Interviewer: The target is a MerR family transcriptional regulator from Actinomycetes, possibly just one domain: MDEQSRGVFAISVAAGMASMQVQNLRVYERKGLLEPDRTAGGTRLYSPADVERLRRIGELLDEGLNLAGVAKVLDLEEQVSQLAEGSPSRAVNPRPGPGASRIQPR

The starting binder is a nanobody: EVQLVESGGGVVQPGGSLRLSCAASGFTVSTDSMYWYRQAAGIERELIASIFRGGDTFYVDSVKGRFTISRDNSENTMYLQMNSLRAEDTGLYYCAAAILGRGSGRFSYVWYWGQGTLVTVSS

How does it sit?

Designer: The structures and binding changes here are all computed predictions, with nothing measured at the bench. Numbering runs sequentially along each chain, without an antibody scheme.

The binder's Ser33 and Tyr35 in CDR1 hydrogen-bond to target Glu52, while Ala98 and Tyr109 in CDR3 rest against it. CDR2's Phe52 and Phe58, with framework Leu47, cover a patch including target Phe9, Met17 and Val51. Other framework residues meet target Glu3 and Arg6, and CDR3 reaches the target helix bearing Glu77 and Glu85.

Interviewer: Binder Phe52 lies against target Met17, Val51 and Arg55. Does changing phenylalanine 52 to glutamate compromise binding relative to the parent sequence, our best design so far?

Designer: Yes, severely, in the prediction. No reliable pose emerges. Probably a charged group cannot replace a ring on this largely nonpolar patch.

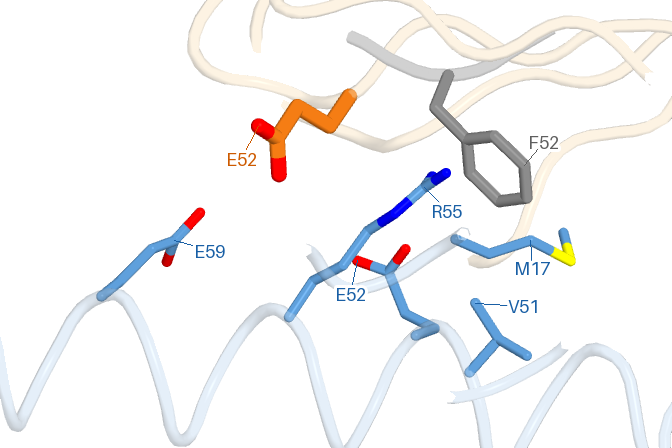
Phenylalanine 52 to glutamate, with the old side chain gray, the new one orange and target residues, including Met17, Val51 and Arg55, blue. Dashes in these pictures mark polar contacts in a single prediction; the text goes by what most predictions agree on, which may be fewer bonds.

Interviewer: Binder Ser33 bonds to target Glu52, and binder Phe58 covers target Phe9 and Met17. Do serine 33 to aspartate and phenylalanine 58 to methionine together make a weaker binder?

Designer: Yes, it is predicted to be much weaker, and its placement is uncertain. Aspartate may repel target Glu52, and methionine may cover the patch poorly, but their effects cannot be separated.

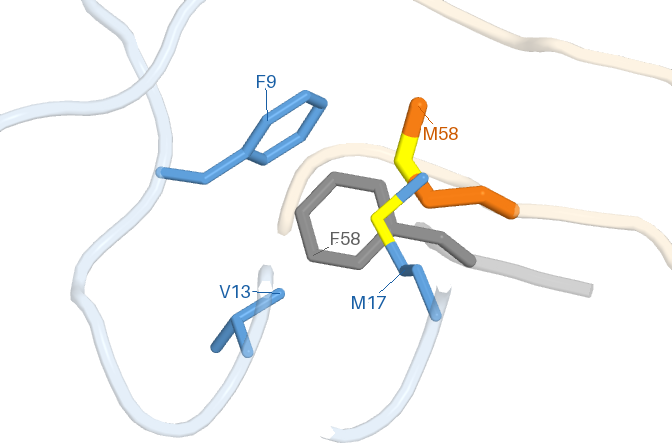
Phenylalanine 58 to methionine, with target Phe9, Val13 and Met17.

Interviewer: Back to the ring against target Met17, Val51 and Arg55. Should phenylalanine 52 to aspartate go into the affinity-maturation round?

Designer: No; it is expected to undermine binding badly. There is no trustworthy pose, but as with glutamate, trading nonpolar contact for a carboxylate is the likely cost.

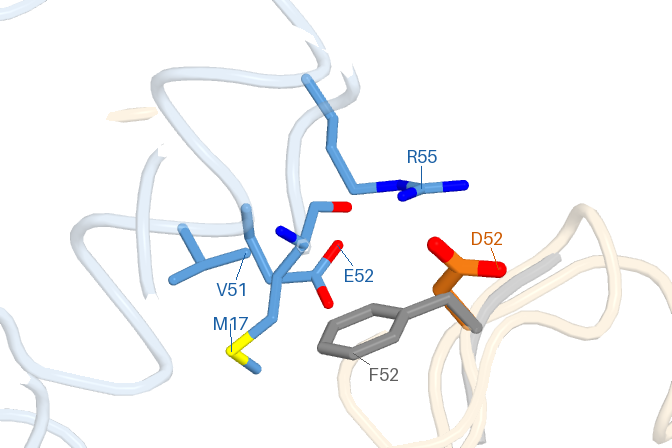
Phenylalanine 52 to aspartate, overlaid on the earlier pose, with target Met17, Val51 and Arg55.

Interviewer: Binder Asp56 in CDR2 has no consistent target contact. Verdict on aspartate 56 to tyrosine?

Designer: Detrimental, by prediction. The variant has no dependable pose, and the contacts don't explain the loss.

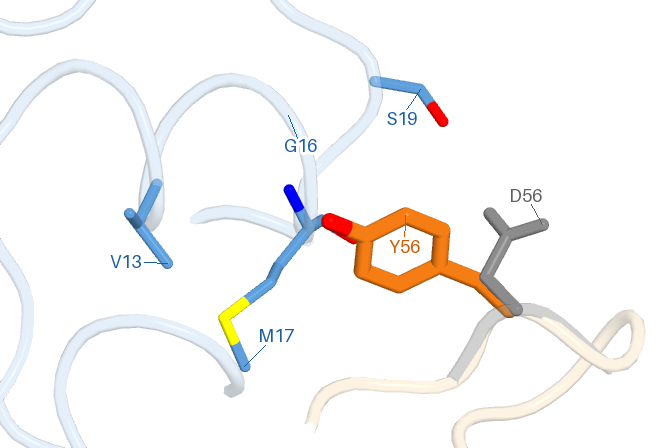
Aspartate 56 to tyrosine, overlaid on the earlier pose, with target Val13, Met17 and Ser19.

Interviewer: Binder Ser108 in CDR3 only grazes target Ser81. Does the nanobody bind better with serine 108 to leucine?

Designer: Yes, predicted binding is better, and this becomes the parent sequence. Leucine settles against target Leu74, Glu77 and Glu78. The pose shifts, and binder Tyr35 leaves target Pro48. The gain plausibly comes from burying leucine against another leucine and the glutamates' carbon stems.

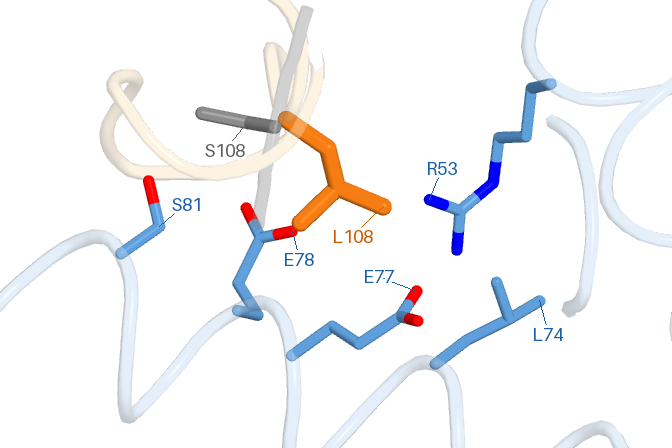
Serine 108 to leucine, with target Leu74, Glu77, Glu78 and Ser81.

Interviewer: Binder Ser33 still hydrogen-bonds to target Glu52. What does serine 33 to methionine do to the strength of the complex?

Designer: It weakens the modelled complex. Methionine touches target Glu52 without the hydrogen bond. The binder moves, its Tyr35 stops packing against that glutamate, and its Arg53 loses a salt bridge to target Glu59. A small hydroxyl seems to suit this spot better.

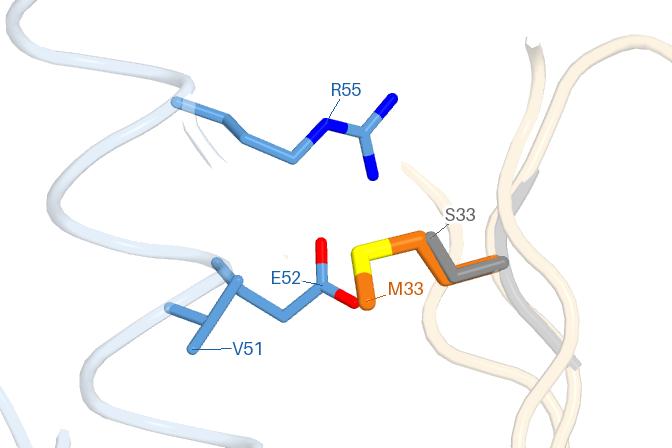
Serine 33 to methionine, the old binder overlaid on the new pose, with target Val51, Glu52 and Arg55.

Interviewer: In the current parent sequence, binder Asp32 in CDR1 has no steady partner, while Arg106 in CDR3 bonds to target Glu35's backbone and pairs with target Asp50. Do aspartate 32 to asparagine and arginine 106 to proline compromise binding?

Designer: No, they are a predicted improvement, and both are carried forward. The pose changes, Asn32 still has no steady partner, and the proline just brushes target Glu78 and Gln82. These contacts don't explain the gain. Proline might stiffen the loop, or losing aspartate might help near an acidic surface, but neither edit can be credited alone.

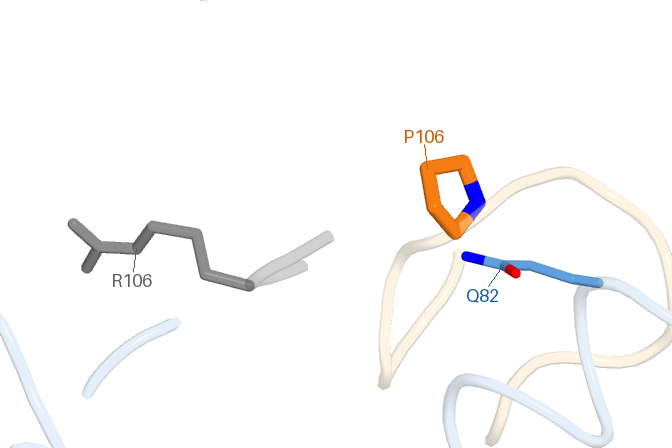
Arginine 106 to proline, the old binder overlaid on the new pose, with target Gln82.

Interviewer: Binder Arg53 in CDR2 forms salt bridges with target Glu52 and Glu59, though it sits near the like-charged target Arg55. Does arginine 53 to tryptophan make a weaker binder?

Designer: Yes, far weaker in the prediction. Tryptophan only skims target Arg55 and Glu59. As the pose shifts, binder Leu100 and Leu108 lose target Glu77 and Leu74, respectively. The salt bridges apparently outweigh any repulsion.

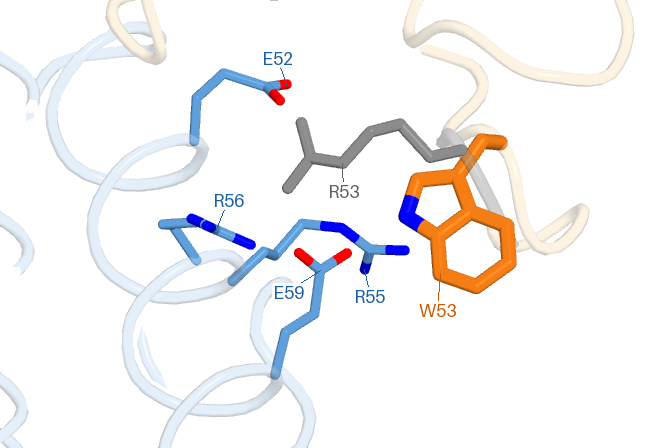
Arginine 53 to tryptophan, with target Glu52, Arg55 and Glu59.

Interviewer: Binder Phe52 still meets target Met17, Val51 and Arg55. Should phenylalanine 52 to methionine go into affinity maturation?

Designer: No; it seems to undermine computed binding. Methionine keeps target Met17 and Arg55 but misses Val51. Binder Tyr35 swaps its packing from target Glu52 to Pro48, binder Arg45 loses its salt bridge to target Glu3, and binder Leu100 leaves target Glu77. The ring's shape probably matters along with its nonpolar character.

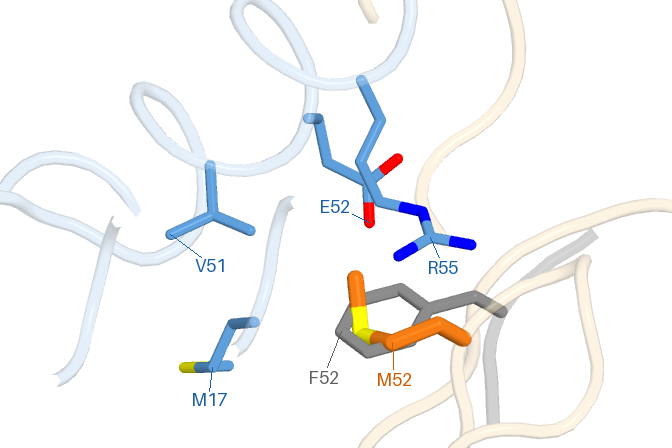
Phenylalanine 52 to methionine, with target Met17, Val51 and Arg55.

Interviewer: Binder Ala98, at the base of CDR3, rests against target Glu52. Verdict on alanine 98 to leucine?

Designer: Strongly detrimental to predicted binding. No convincing pose forms, perhaps because there is room for little more than a methyl group.

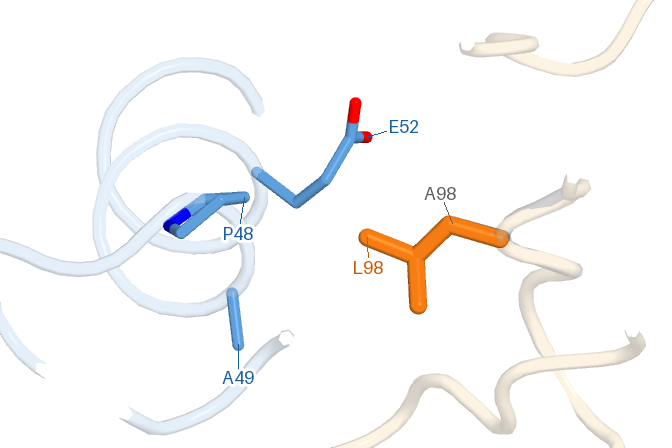
Alanine 98 to leucine, overlaid on the earlier pose, with target Pro48, Ala49 and Glu52.

Interviewer: Binder Gly105 in CDR3 makes a backbone hydrogen bond to target Glu85. Is binding better with glycine 105 to isoleucine?

Designer: No, it is modelled as far worse. That bond disappears, and isoleucine scarcely reaches target Ser81 and Ala84. In the shifted pose, binder Phe107 gains target Glu77 and binder Leu108 trades target Leu74 for Ser81. Binder Tyr35 and Leu100 lose their packing against target Glu52 and Glu77, respectively. Glycine may permit a loop shape that a branched residue resists.

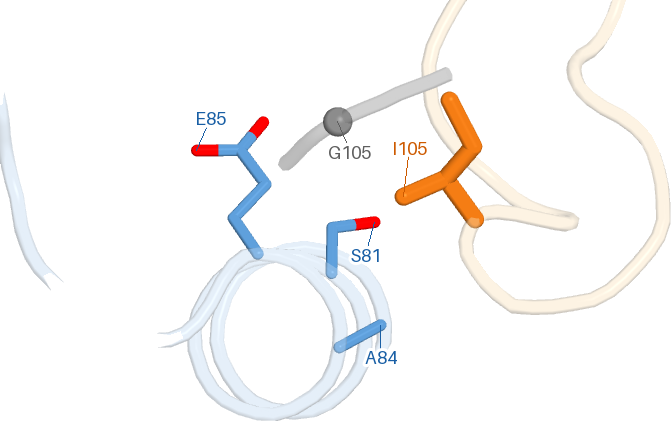
Glycine 105 to isoleucine, the old binder overlaid on the new pose, with target Ser81, Ala84 and Glu85.

Interviewer: Binder Ser33 bonds to target Glu52, and binder Phe107 lightly touches target Glu78 and Ser81. What do serine 33 to arginine and phenylalanine 107 to glutamine do to the complex?

Designer: They are predicted to weaken it greatly, leaving no reliable pose. Arginine may be too bulky despite its complementary charge, though the loss of the ring could also be responsible.

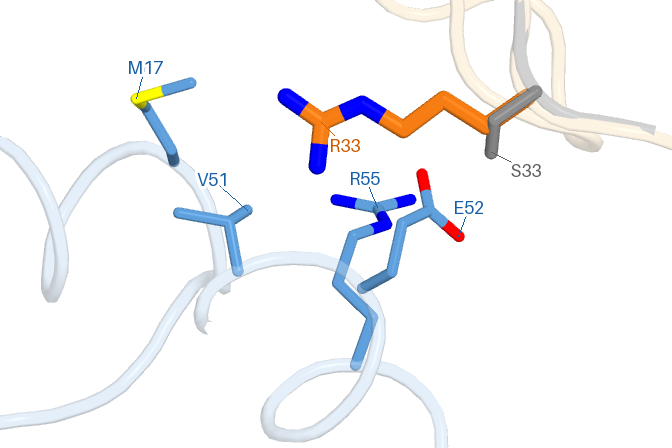
Serine 33 to arginine, overlaid on the earlier pose, with target Val51, Glu52 and Arg55.

Interviewer: Binder Phe52 covers target Met17, Val51 and Arg55, while binder Leu108 meets target Arg53, Leu74, Glu77 and Glu78. Do phenylalanine 52 to tryptophan and leucine 108 to serine compromise binding?

Designer: Yes, predicted binding falls sharply, and the placement is uncertain. Serine undoes an earlier gain, and tryptophan may overfill its site, but this variant cannot judge tryptophan alone.

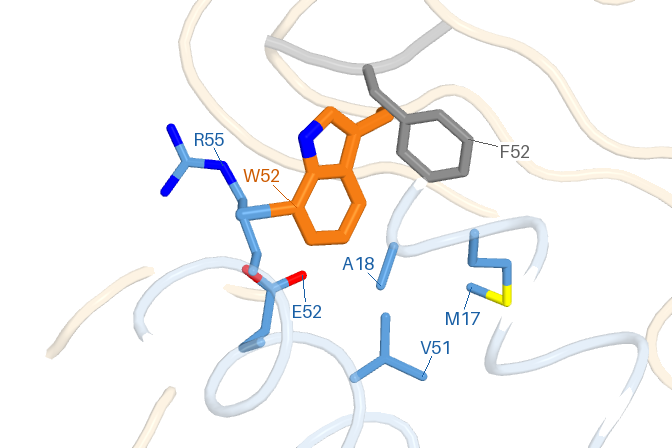
Phenylalanine 52 to tryptophan, with target Met17, Val51 and Arg55.

Interviewer: Binder Ser104 in CDR3 just brushes target Ser81 and Glu85. Does serine 104 to glycine make a weaker binder?

Designer: No, a stronger one by prediction, so it joins the parent sequence. Glycine brushes the same residues, so the contacts offer no explanation. Extra backbone freedom might help the loop fit the helix.

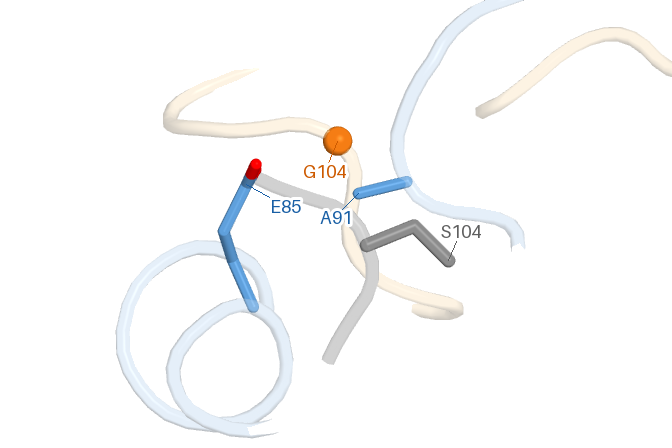
Serine 104 to glycine, the old binder overlaid on the new pose, with target Glu85 and Ala91.

Interviewer: In this parent sequence, binder Ala98 still sits against target Glu52. Should alanine 98 to leucine go into affinity maturation now?

Designer: No; again it is expected to undermine binding severely, with no dependable pose. Crowding remains the likely cause.

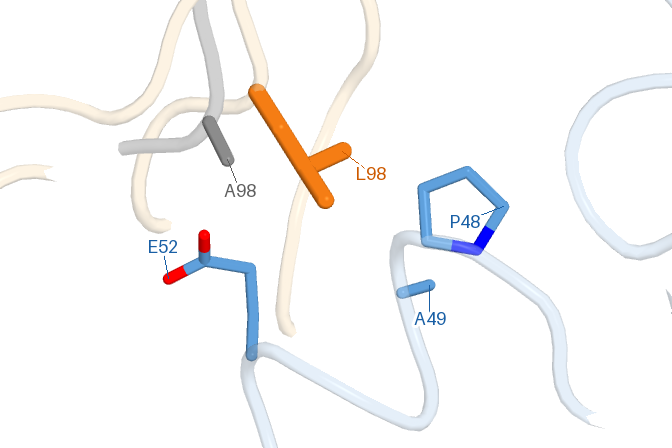
Alanine 98 to leucine, with target Pro48, Ala49 and Glu52.

Interviewer: Binder Arg53 still bridges target Glu52 and Glu59, near target Arg55. Verdict on arginine 53 to tryptophan in this background?

Designer: Highly detrimental in the prediction. Tryptophan lies against target Arg55, but the salt bridges vanish, as does one between binder Asp56 and target Arg55. The pose moves, binder Tyr35 shifts its packing from target Glu52 to Pro48, and binder Leu108 leaves target Arg53. Ring contact seems a poor substitute for charge pairing.

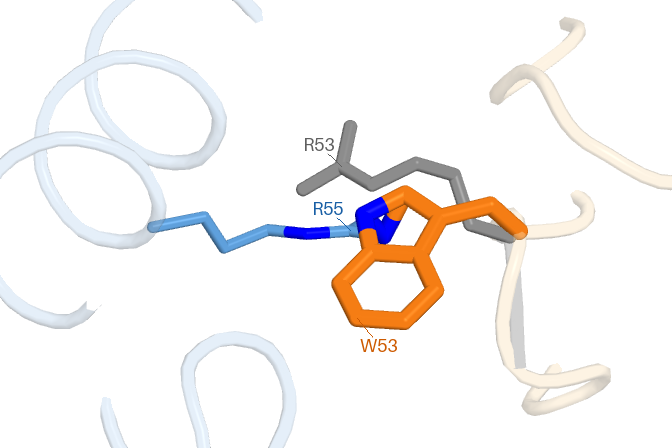
Arginine 53 to tryptophan, the old binder overlaid on the new pose, with target Arg55.

Interviewer: Which design comes out best overall?

Designer: The one combining aspartate 32 to asparagine, serine 104 to glycine, arginine 106 to proline and serine 108 to leucine. It is predicted to bind far better than the start, with moderate confidence in its interface.

Its sequence is: EVQLVESGGGVVQPGGSLRLSCAASGFTVSTNSMYWYRQAAGIERELIASIFRGGDTFYVDSVKGRFTISRDNSENTMYLQMNSLRAEDTGLYYCAAAILGRGGGPFLYVWYWGQGTLVTVSS

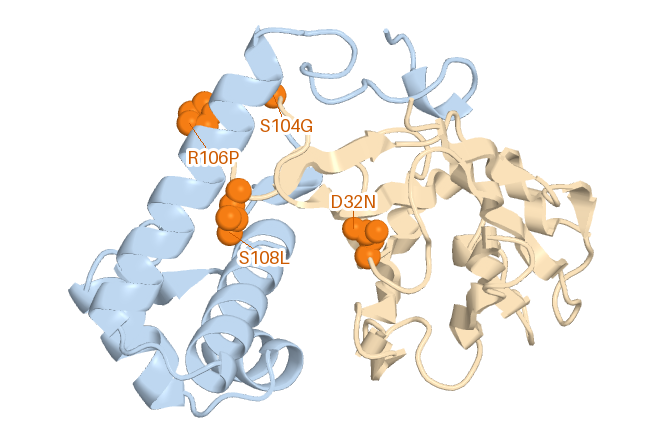
The whole final complex, with the target pale blue, the binder pale orange and side chains that differ from the start as orange spheres.

Interviewer: What does this target want from a binder?

Designer: The predictions favor surrounding target Glu52 with hydrogen-bond donors at binder Ser33 and Tyr35, a small Ala98, and a positive Arg53 that also reaches target Glu59. Over the patch around target Met17, they favor phenylalanine at binder position 52, with Phe58 alongside and Asp56 retained near target Arg55.

Along the target helix from Leu74 to Glu85, they favor a nonpolar leucine at binder position 108 and glycines at 104 and 105, in a loop that hydrogen-bonds through its backbone. Binder Asn32 and Pro106 are supported only as a pair, and the contacts from Tyr35, Trp111 and the framework are untested by edits.

The predictions argue against acids or methionine at binder position 52, bulk at 33, 56, 98 or 105, and giving up Arg53's salt bridges for an aromatic ring.